The target is a glutathione transferase from Papaver.

Target sequence: MEDLKLYGVWYSPFVCRVKCALQLKGLNHEYIEEDLSNKSDLLLKYNPVHKKIPILVHAGKPIVESLIILEYIDETWPDKYQLLPKDPYERSNARFWAKFLQDKESTFWSLVLVTEETKEKTVNEVIEVLRTLEEHGLGDKKFFGGDDIGFTDLAIGIGIHWMKVIEELKGVKIFETRTLLQAWIERFNEVPVVKENLPSYNELVAHYKSRWG

Starting nanobody, numbered sequentially along the chain: QVQLVESGGGLVQPGGSLRLSCAASGFTPFIIGWAWFRQAPGKEREGVSWLDTDDGTTTYVDSVKDRFTISRHNANNTVYLQMNMLKPEDTAIYYCAARVEVPWSGSITTEDYWGQGTQVTVSS

A model of the two together, with the target as the first chain:
Amino acid sequence: MEDLKLYGVWYSPFVCRVKCALQLKGLNHEYIEEDLSNKSDLLLKYNPVHKKIPILVHAGKPIVESLIILEYIDETWPDKYQLLPKDPYERSNARFWAKFLQDKESTFWSLVLVTEETKEKTVNEVIEVLRTLEEHGLGDKKFFGGDDIGFTDLAIGIGIHWMKVIEELKGVKIFETRTLLQAWIERFNEVPVVKENLPSYNELVAHYKSRWG
Amino acid sequence: QVQLVESGGGLVQPGGSLRLSCAASGFTPFIIGWAWFRQAPGKEREGVSWLDTDDGTTTYVDSVKDRFTISRHNANNTVYLQMNMLKPEDTAIYYCAARVEVPWSGSITTEDYWGQGTQVTVSS
């Protein structure tokens, strides 16, 4: 037993990233569902600075921030499923694209804020981010990680499930058909670990409908 | 960032009514709950009413049940507190609050935002 506890909420893409990474590594964990409207004493103890989830507690020691947690998992169990490339140049590229998406997260979330006047402009900005990811990040590769999913695929691919919820609830179209990116999205979602850990699309729609619909 | 601006306070006689408004701007689609609090002179701030954004459930402190009603208008990002049968003990500064669920930077949490308050005075 690895003595791993994961604090989260079921509707978080960031928690889902960690669940996928743990399962890829073949690591068992205890999952603890939090209520962010009534944060537990343990949540406040383990992440007093930001008071955010996910929190991975390994042998009593908290690790916070989903991408930092992924790197921690990869470094702690380097002989299991590899998330980041070992080659320094390839490793830097994997981190760059994850950071690129993280730096653009506010652009994607602005879709939830659109008005009739801002919708077209906001959608176009998001499409350009997606085109950049396709052309310069993914290219002709099967996954960002090459033949198998890796750190960058988890960083980018999990959130797309939530972006599709935004498409439905806000009546926007940001994913272009017949693209290499769309083909990658379909491949990624069929990876068993991903399929098993993504929350139900319909449950996510129901969860966000009163807020975004 | 969410900004909240209360209005509708004032002076009213016992038995009268007031309708408080709280207009929200900023990241309003991330609001998961609304509340009204009040603080009488020399007393601690106390919760008055709550509204859950997801299911519409409303909750009230016992002293205002059947007299106060919390409601909201989605199109205007505005919540209201209809206060009927006002009593001198309802005199207080009334504060609007919103709980926001913030999904940034690879993690998620909630944060609470408060308005500046609006004075309600019920003269005896």
């Amino acid at each position: 037993m690895e003595d791993l506890k994961l604090y989260g909420v079921w509707y978080s893409p960031f928690v889902c990233r960690v669940k996928c990474a743990l399962q890829l590594k073949g690591l068992n964990h205890e999952y603890i569902e939090e209520d962010l409207s009534n944060k537990s004493d343990l949540l406040l103890k383990y992440n007093p600075v930001h008071k955010k989830i996910p929190i991975l507690v390994h042998a009593g020691k908290p690790i916070v921030e989903s991408l930092i947690i992924l790197e921690y998992i990869d470094e702690t169990w380097p002989d299991k499923y590899q998330l980041l490339p070992k080659d320094p140049y390839e490793r830097s590229n994997a981190r760059f694209w994850a950071k690129f998406l993280q730096d653009k997260e506010s652009t994607f979330w602005s879709l939830v804020l659109v008005t009739e006047e801002t919708k077209e402009k906001t959608v176009n900005e998001v499409i350009e981010v997606l085109r950049t990811l396709e052309e310069h990040g993914l290219g002709d590769k099967k996954f960002f990680g090459g033949d198998d999913i890796g750190f960058t695929d988890l960083a980018i691919g999990i959130g797309i499930h939530w972006m599709k919820v935004i498409e439905e609830l806000k009546g926007v179209k940001i994913f272009e058909t017949r693209t290499l990116l769309q083909a990658w999205i379909e491949r990624f979602n069929e990876v068993p670990v991903v399929k098993e850990n993504l929350p139900s699309y319909n449950e996510l729609v129901a969860h966000y409908k009163s807020r975004w619909g | 960032q969410v900004q909240l601006v209360e209005s509708g306070g004032g002076l009213v006689q016992p038995g009268g009514s007031l309708r408080l408004s709280c207009a929200a701007s900023g990241f309003t689609p991330f609001i998961i709950g609304w509340a009204w609090f009040r603080q009488a002179p020399g007393k601690e701030r106390e919760g008055v009413s709550w509204l859950d954004t997801d299911d519409g459930t409303t909750t009230y402190v016992d002293s205002v049940k059947d007299r106060f009603t919390i409601s909201r208008h989605n199109a205007n990002n505005t919540v209201y507190l209809q206060m009927n049968m006002l009593k001198p003990e309802d005199t207080a500064i009334y504060y609007c609050a919103a709980r926001v669920e913030v999904p940034w930077s690879g993690s998620i949490t909630t944060e609470d935002y408060w308005g500046q308050g609006t004075q309600v005075t019920v003269s005896s």

All structures and binding effects described here come from computation rather than measurement.

The first design combines F30M in CDR1 with G106N in CDR3, which, per the model, probably impairs recognition of the target severely. No reliable bound arrangement emerges. In the starting nanobody, F30 rests against target W109 and V112, while the G106 backbone hydrogen-bonds to target S66. Losing the aromatic ring or crowding the backbone contact could each be responsible, and neither change is kept.

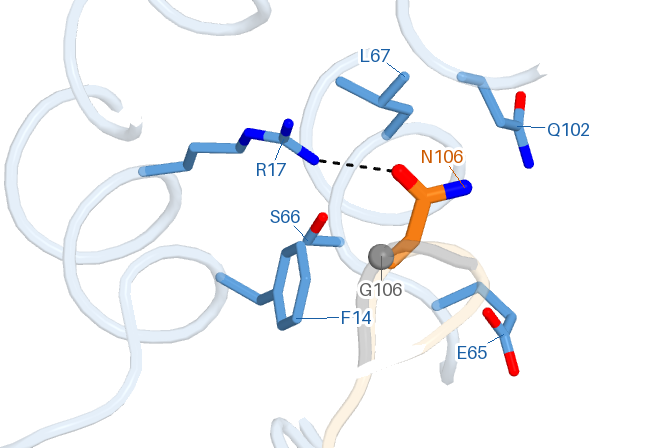
G106N is shown near target E65, S66 and L67, with the old side chain in gray, the new one in orange and target residues in blue. In every panel, a dashed line is a polar contact in that particular model; the description keeps to bonds found in a majority of the models.

Benchmarked against the working design, still the starting nanobody, the CDR3 variant W104Y/G106F ranks far lower for predicted binding. It too lacks a credible docked structure. Binder W104 originally lies against target W109, and tyrosine offers a smaller ring. Both designs so far replace G106, suggesting that there is little room beside target S66.

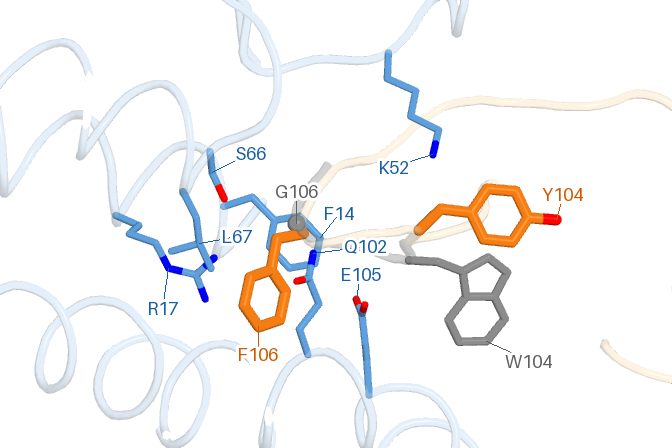
G106F and W104Y are shown with target F14, S66, L67 and E105.

Checked in silico, D52N in CDR2 with S105G in CDR3 looks like an upgrade. Binder position 52 makes no persistent contact with either side chain, and position 105 keeps its backbone hydrogen bond to target E105. Binder P29 loses its hydrogen bond to target W212, and binder R99 its packing on target S37. The contacts do not explain the gain. This becomes the working design.

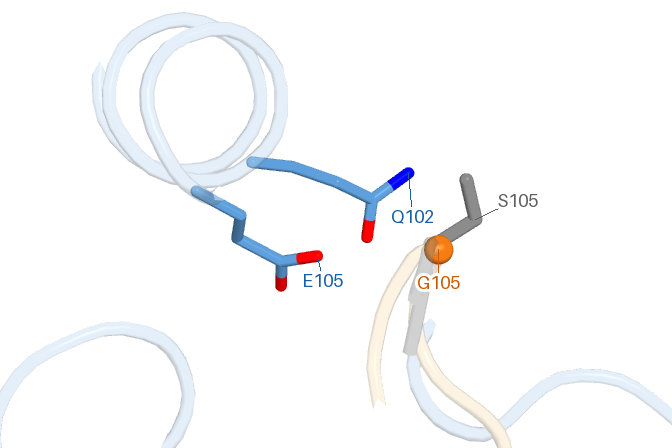
S105G is shown with target Q102 and E105.

The binder with P29A in CDR1 and T109V in CDR3 is predicted to roughly match the working design. A29 gives up proline's packing on target V112 and L113 but forms a backbone hydrogen bond to target W212. V109 lacks the hydroxyl needed for threonine's bonds to target K39 and K51, and lies against target H50 and K52. The binder shifts, bringing its I32 onto target L36 and S37. Gains and losses may cancel, and the working design stands.

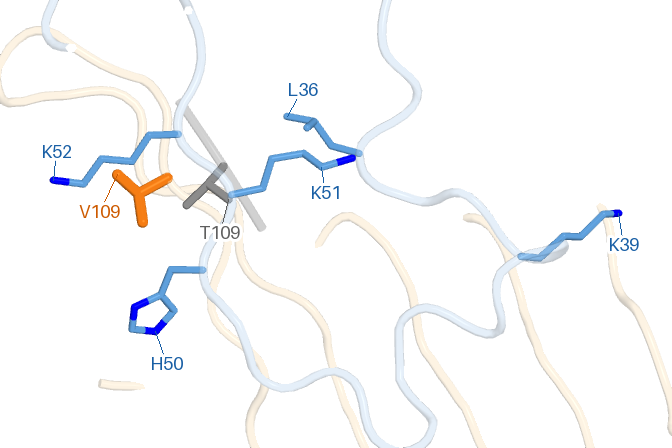
T109V is shown with target K39, H50, K51 and K52.

The computed effect of the CDR3 changes G105R and I108K on binding is a large reduction. Both positions keep their backbone hydrogen bonds, but K108 places a charge among target Y11, S12, F14 and I53, where isoleucine lay against target Y11, L36 and I53. The binder moves, and its W104 leaves target E105 and W109. Burying lysine in largely nonpolar surroundings is a plausible cost, though it is not tested alone. The pair is dropped.

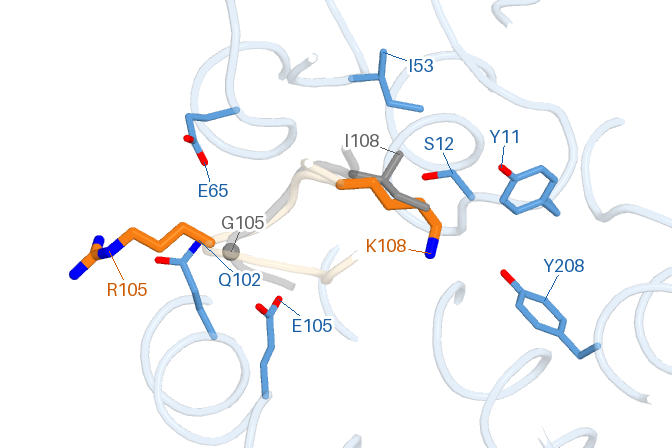
I108K and G105R are shown with target Y11, S12, I53, E65 and E105.

Per the model, T57S in CDR2 with V102R and T110V in CDR3 probably weakens recognition. Binder positions 57 and 102 have no lasting target contact before or after. V110 still touches target L36 and keeps a backbone hydrogen bond to target K39, but loses threonine's bond to the L36 backbone. That missing hydroxyl is the most visible explanation, and the working design is retained.

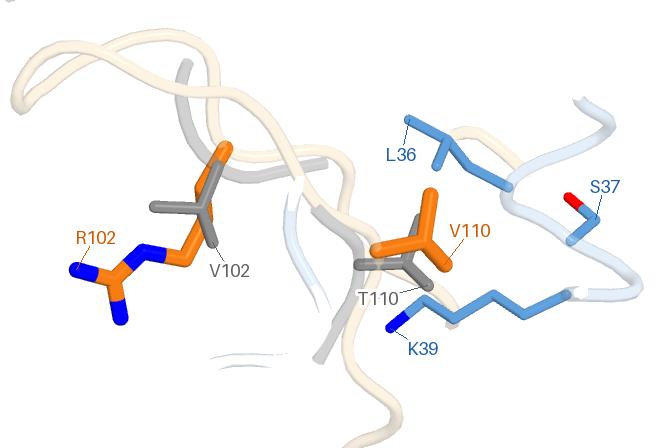
T110V and V102R are shown with target L36, S37 and K39.

Against the working design, the P103A/G106S variant ranks lower for predicted binding. Binder A103 trades proline's packing on target W109 for a backbone hydrogen bond. Binder S106 preserves the bonds to target S66, adds packing on target E65 and S66, and bonds to the target L67 backbone. These additions may not repay the loss of proline's rigidity or glycine's conformational freedom. Neither change is kept.

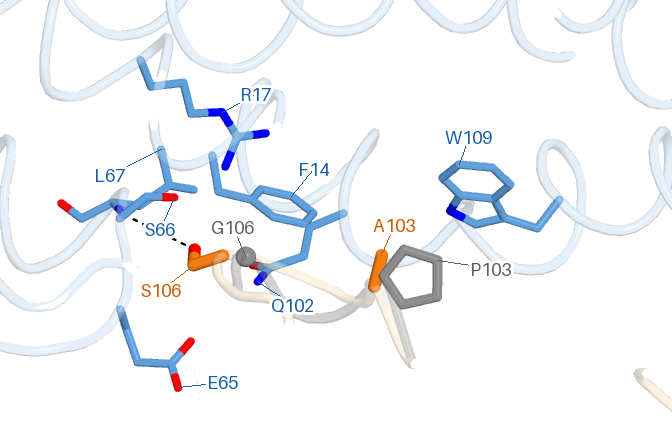
G106S and P103A are shown with target E65, S66, L67 and W109.

In silico, S107R with T110S in CDR3 looks like a downgrade. R107 turns a hydrogen bond with target E65 into a salt bridge, but brings its positive charge close to target K52. S110 leaves target L36 and K39 and pairs with the target K51 backbone. As the binder shifts, its T109 also loses its hydrogen bonds. Repulsion and rearrangement may outweigh the salt bridge, and the design is set aside.

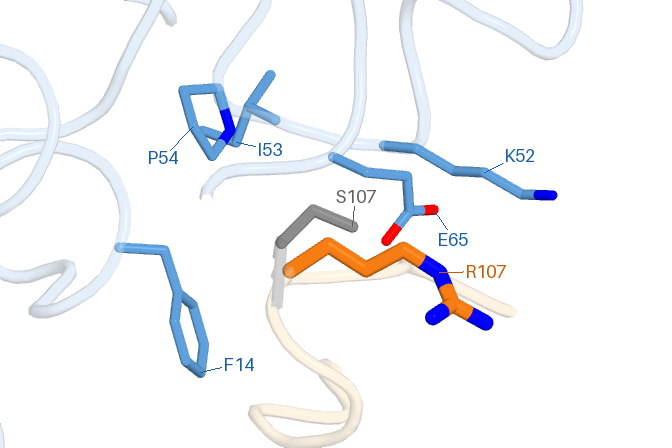
S107R is shown with target K52, I53 and E65.

The binder with G26D and P29F in CDR1 is expected to underperform the working design by a wide margin. G26 only grazes target L113, and D26 makes no stable contact. F29, despite its size, merely brushes L113, whereas proline sits against both target V112 and L113. Binder contacts around target S210 also rearrange. The large ring may fit this surface poorly, and both changes are discarded.

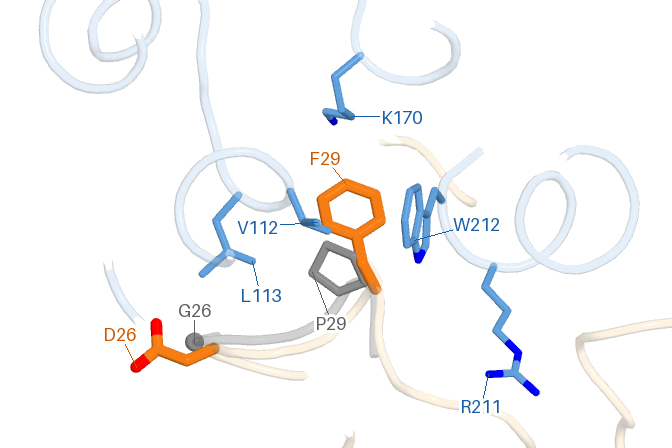
P29F and G26D are shown with target V112, L113 and W212.

The predicted effect of F27S and P29L in CDR1 with E101R in CDR3 is a large reduction in binding. The model cannot place this binder with confidence. Its F27 and P29 had covered the nonpolar patch around target L113, and its E101 had hydrogen-bonded to target Y11 and paired with target R211. Arginine would turn that attraction into repulsion, although the CDR1 changes may matter too. None is kept.

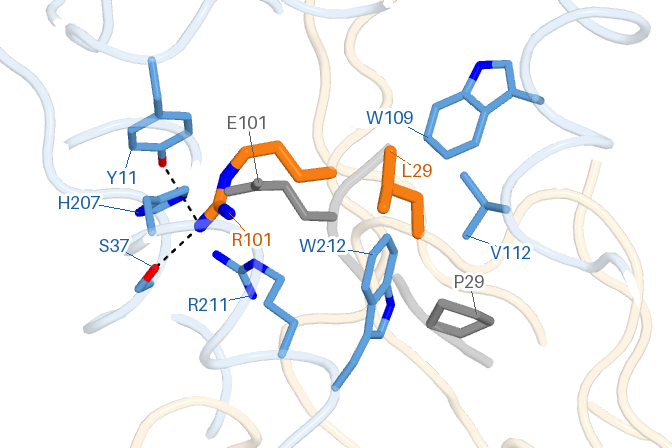
E101R and P29L are shown with target Y11, V112, R211 and W212.

According to the model, F30R with T110P probably impairs recognition greatly. Again, no dependable complex results. Binder R30 would bring a charge to nonpolar target W109 and V112. Binder P110 lacks both the hydroxyl and the backbone NH available to threonine for bonding near target L36 and K39. Either could be disruptive, and the working design stands.

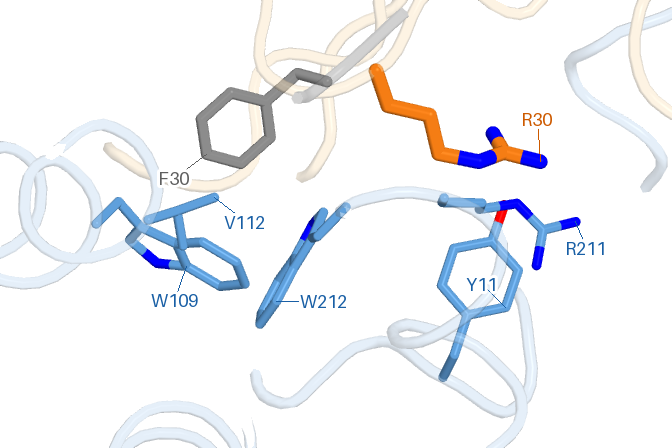
F30R is shown with target W109, V112 and R211.

Benchmarked against the working design, the variant with G33L in CDR1 and I108L and T109V in CDR3 ranks higher for predicted binding. L33 reaches target S37 and L42, where glycine made no steady contact. L108 keeps the backbone bond to target I53 and settles against target Y11, S12 and F14, much as lysine did but without a charge. V109 stays on target K52 without threonine's hydrogen bonds. Binder F30 and I32 gain packing, while binder R99 and T110 lose hydrogen bonds. Better nonpolar coverage plausibly explains the gain, and all three changes enter the working design.

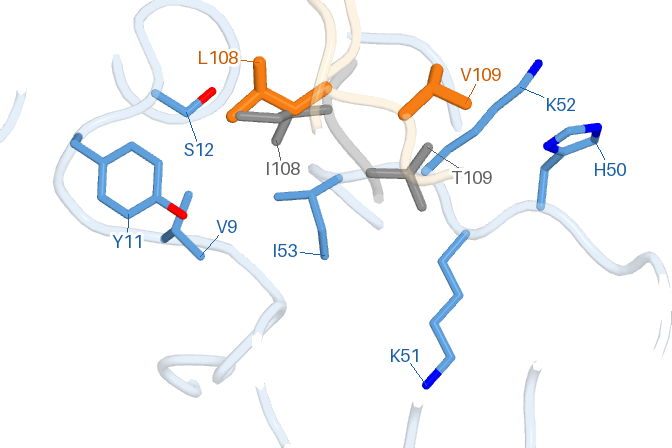
I108L and T109V are shown with target Y11, S12, K52 and I53.

Checked in silico, F30V with N52L looks like a major downgrade. Binder V30 leaves target V112 and L113 for target R211 and W212, and binder P29 also loses L113. Binder N52 now hydrogen-bonds to target S37, which leucine cannot do through its side chain. Both losses may contribute, and neither change is adopted.

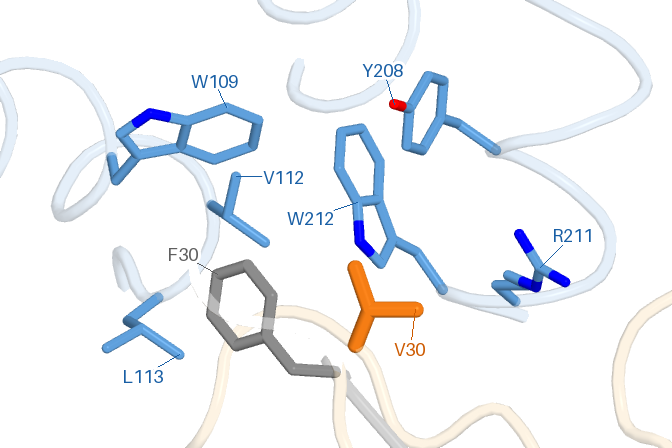
F30V is shown with target V112, L113, R211 and W212.

The binder with T53V in CDR2 and G105R in CDR3 is predicted to outbind the working design. V53 lies against target R211, which threonine only skimmed. R105 replaces glycine's glancing contacts with packing and a salt bridge to target E65. The earlier setback with G105R may therefore reflect I108K or the different background, since that salt bridge was absent then. Both changes are carried forward, with their separate contributions unresolved.

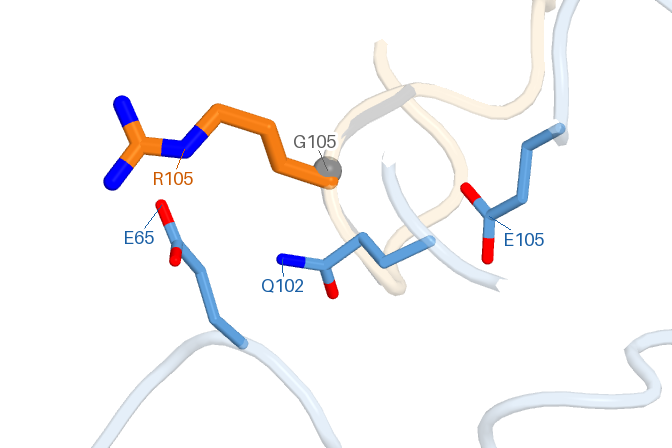
G105R is shown with target E65, Q102 and E105.

The modelled effect of F30V with D112E in CDR3 is a reduction in binding. Binder V30 again abandons target V112 and L113, touching target R211 instead, and binder P29 loses V112. Binder position 112 gives up only a marginal contact with target L42. The repeated pattern suggests that valine is too small to stand in for F30. The working design is unchanged.

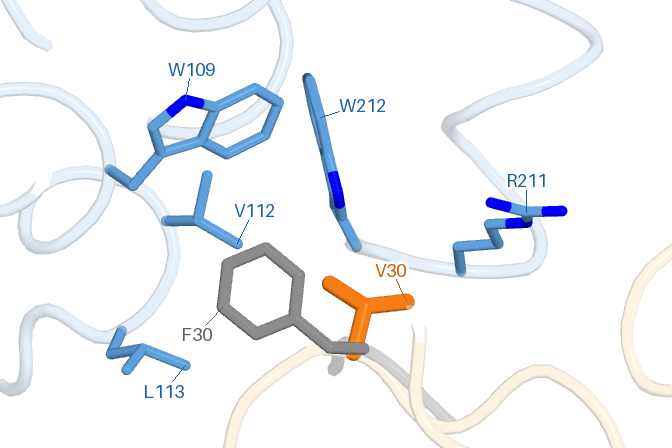
F30V is shown with target V112, L113 and R211.

Per the model, I32T in CDR1 with P103I and T110Y in CDR3 probably impairs recognition. T32 keeps target R211 but loses target L36. I103 retains target F14 and W109 and adds target E105, while Y110 adds a hydrogen bond to target Y11. However, binder R99 and E101 also lose contacts with target L36, and binder P29 with target V112. Reduced coverage of L36 may outweigh the additions, and the changes are dropped.

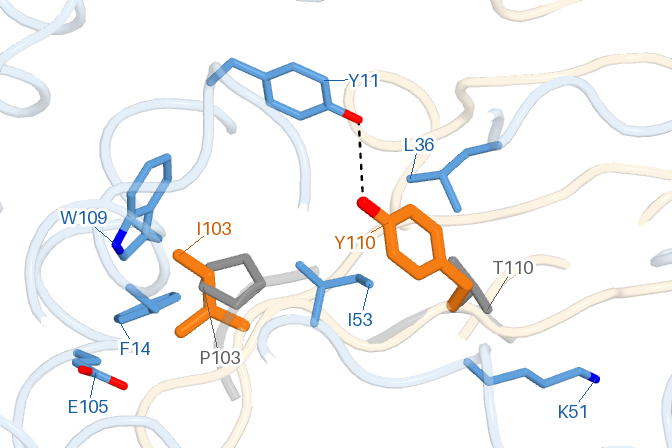
T110Y and P103I are shown with target Y11, F14, L36 and W109.

Against the working design, the E101T/G106P variant ranks far lower for predicted binding. Binder T101, shorter and uncharged, loses both the hydrogen bond to target Y11 and the salt bridge to target R211. Binder P106 keeps the bonds to target S66 and adds packing on target F14, L67 and Q102, but loses the bond to target E105. The bridge from binder R105 to target E65 also breaks. These polar losses probably dominate, and neither change is kept.

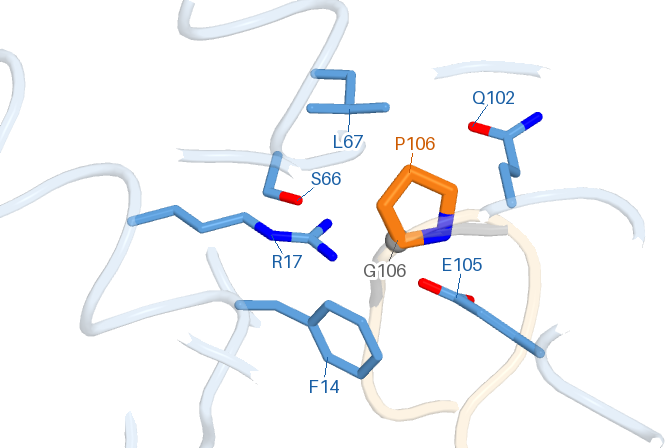
G106P is shown with target F14, S66, L67, Q102 and E105.

In silico, F27L with R99L looks like a wash. Binder L27 covers target L113 as phenylalanine does. Binder L99 loses arginine's hydrogen bond to the target L36 backbone and only brushes target L42 and L43, while binder E101 and T110 lose packing on L36. The contacts do not show why these losses are tolerated. The working design stays.

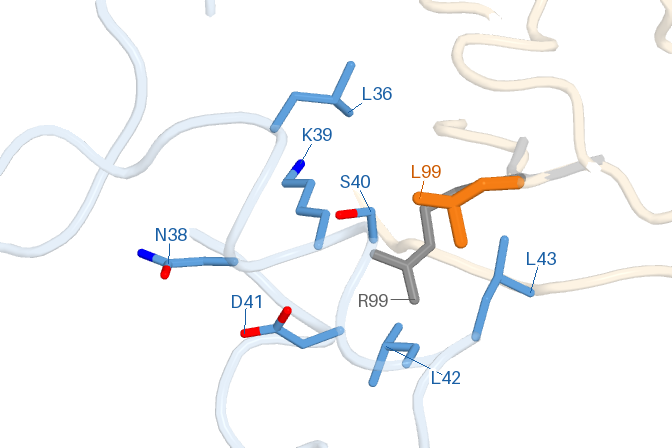
R99L is shown with target L36, L42 and L43.

The best design overall carries G33L, D52N, T53V, S105R, I108L and T109V. It is predicted to bind far better than the starting nanobody, with a confidently modelled interface.

Final sequence: QVQLVESGGGLVQPGGSLRLSCAASGFTPFIILWAWFRQAPGKEREGVSWLNVDDGTTTYVDSVKDRFTISRHNANNTVYLQMNMLKPEDTAIYYCAARVEVPWRGSLVTEDYWGQGTQVTVSS

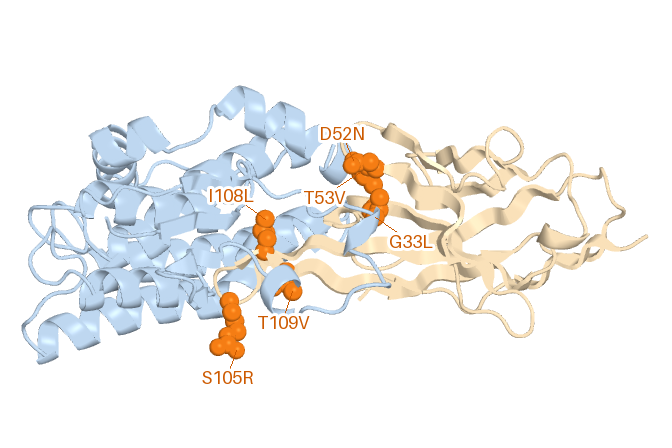
The final complex is shown with the target in pale blue, the binder in pale orange and side chains that differ from the start as orange spheres.

Although every inference rests on combined changes, the predictions favor a binder that joins nonpolar packing to a few well-placed polar groups. In CDR1, they favor F30 and a compact P29 against target V112 and L113, with phenylalanine or leucine at position 27. Binder I32 and L33 cover target L36, S37 and L42. In CDR3, they favor P103 against target F14 and W109, an uncharged L108 against target Y11, S12 and F14, and T110 beside target L36, with valine tolerated at position 109.

The favored charges complement the target's own: binder E101 and D54 pair with target R211, beside which binder V53 packs, and binder R105 pairs with target E65. Backbone bonds from binder positions 106 and 108 to target S66 and I53 appear to anchor CDR3, and no design replacing G106 does as well as its parent. The predictions disfavor shrinking or charging binder F30, enlarging P29, removing the acid at 101, replacing T110, burying lysine at 108, and placing arginine at 107 next to target K52.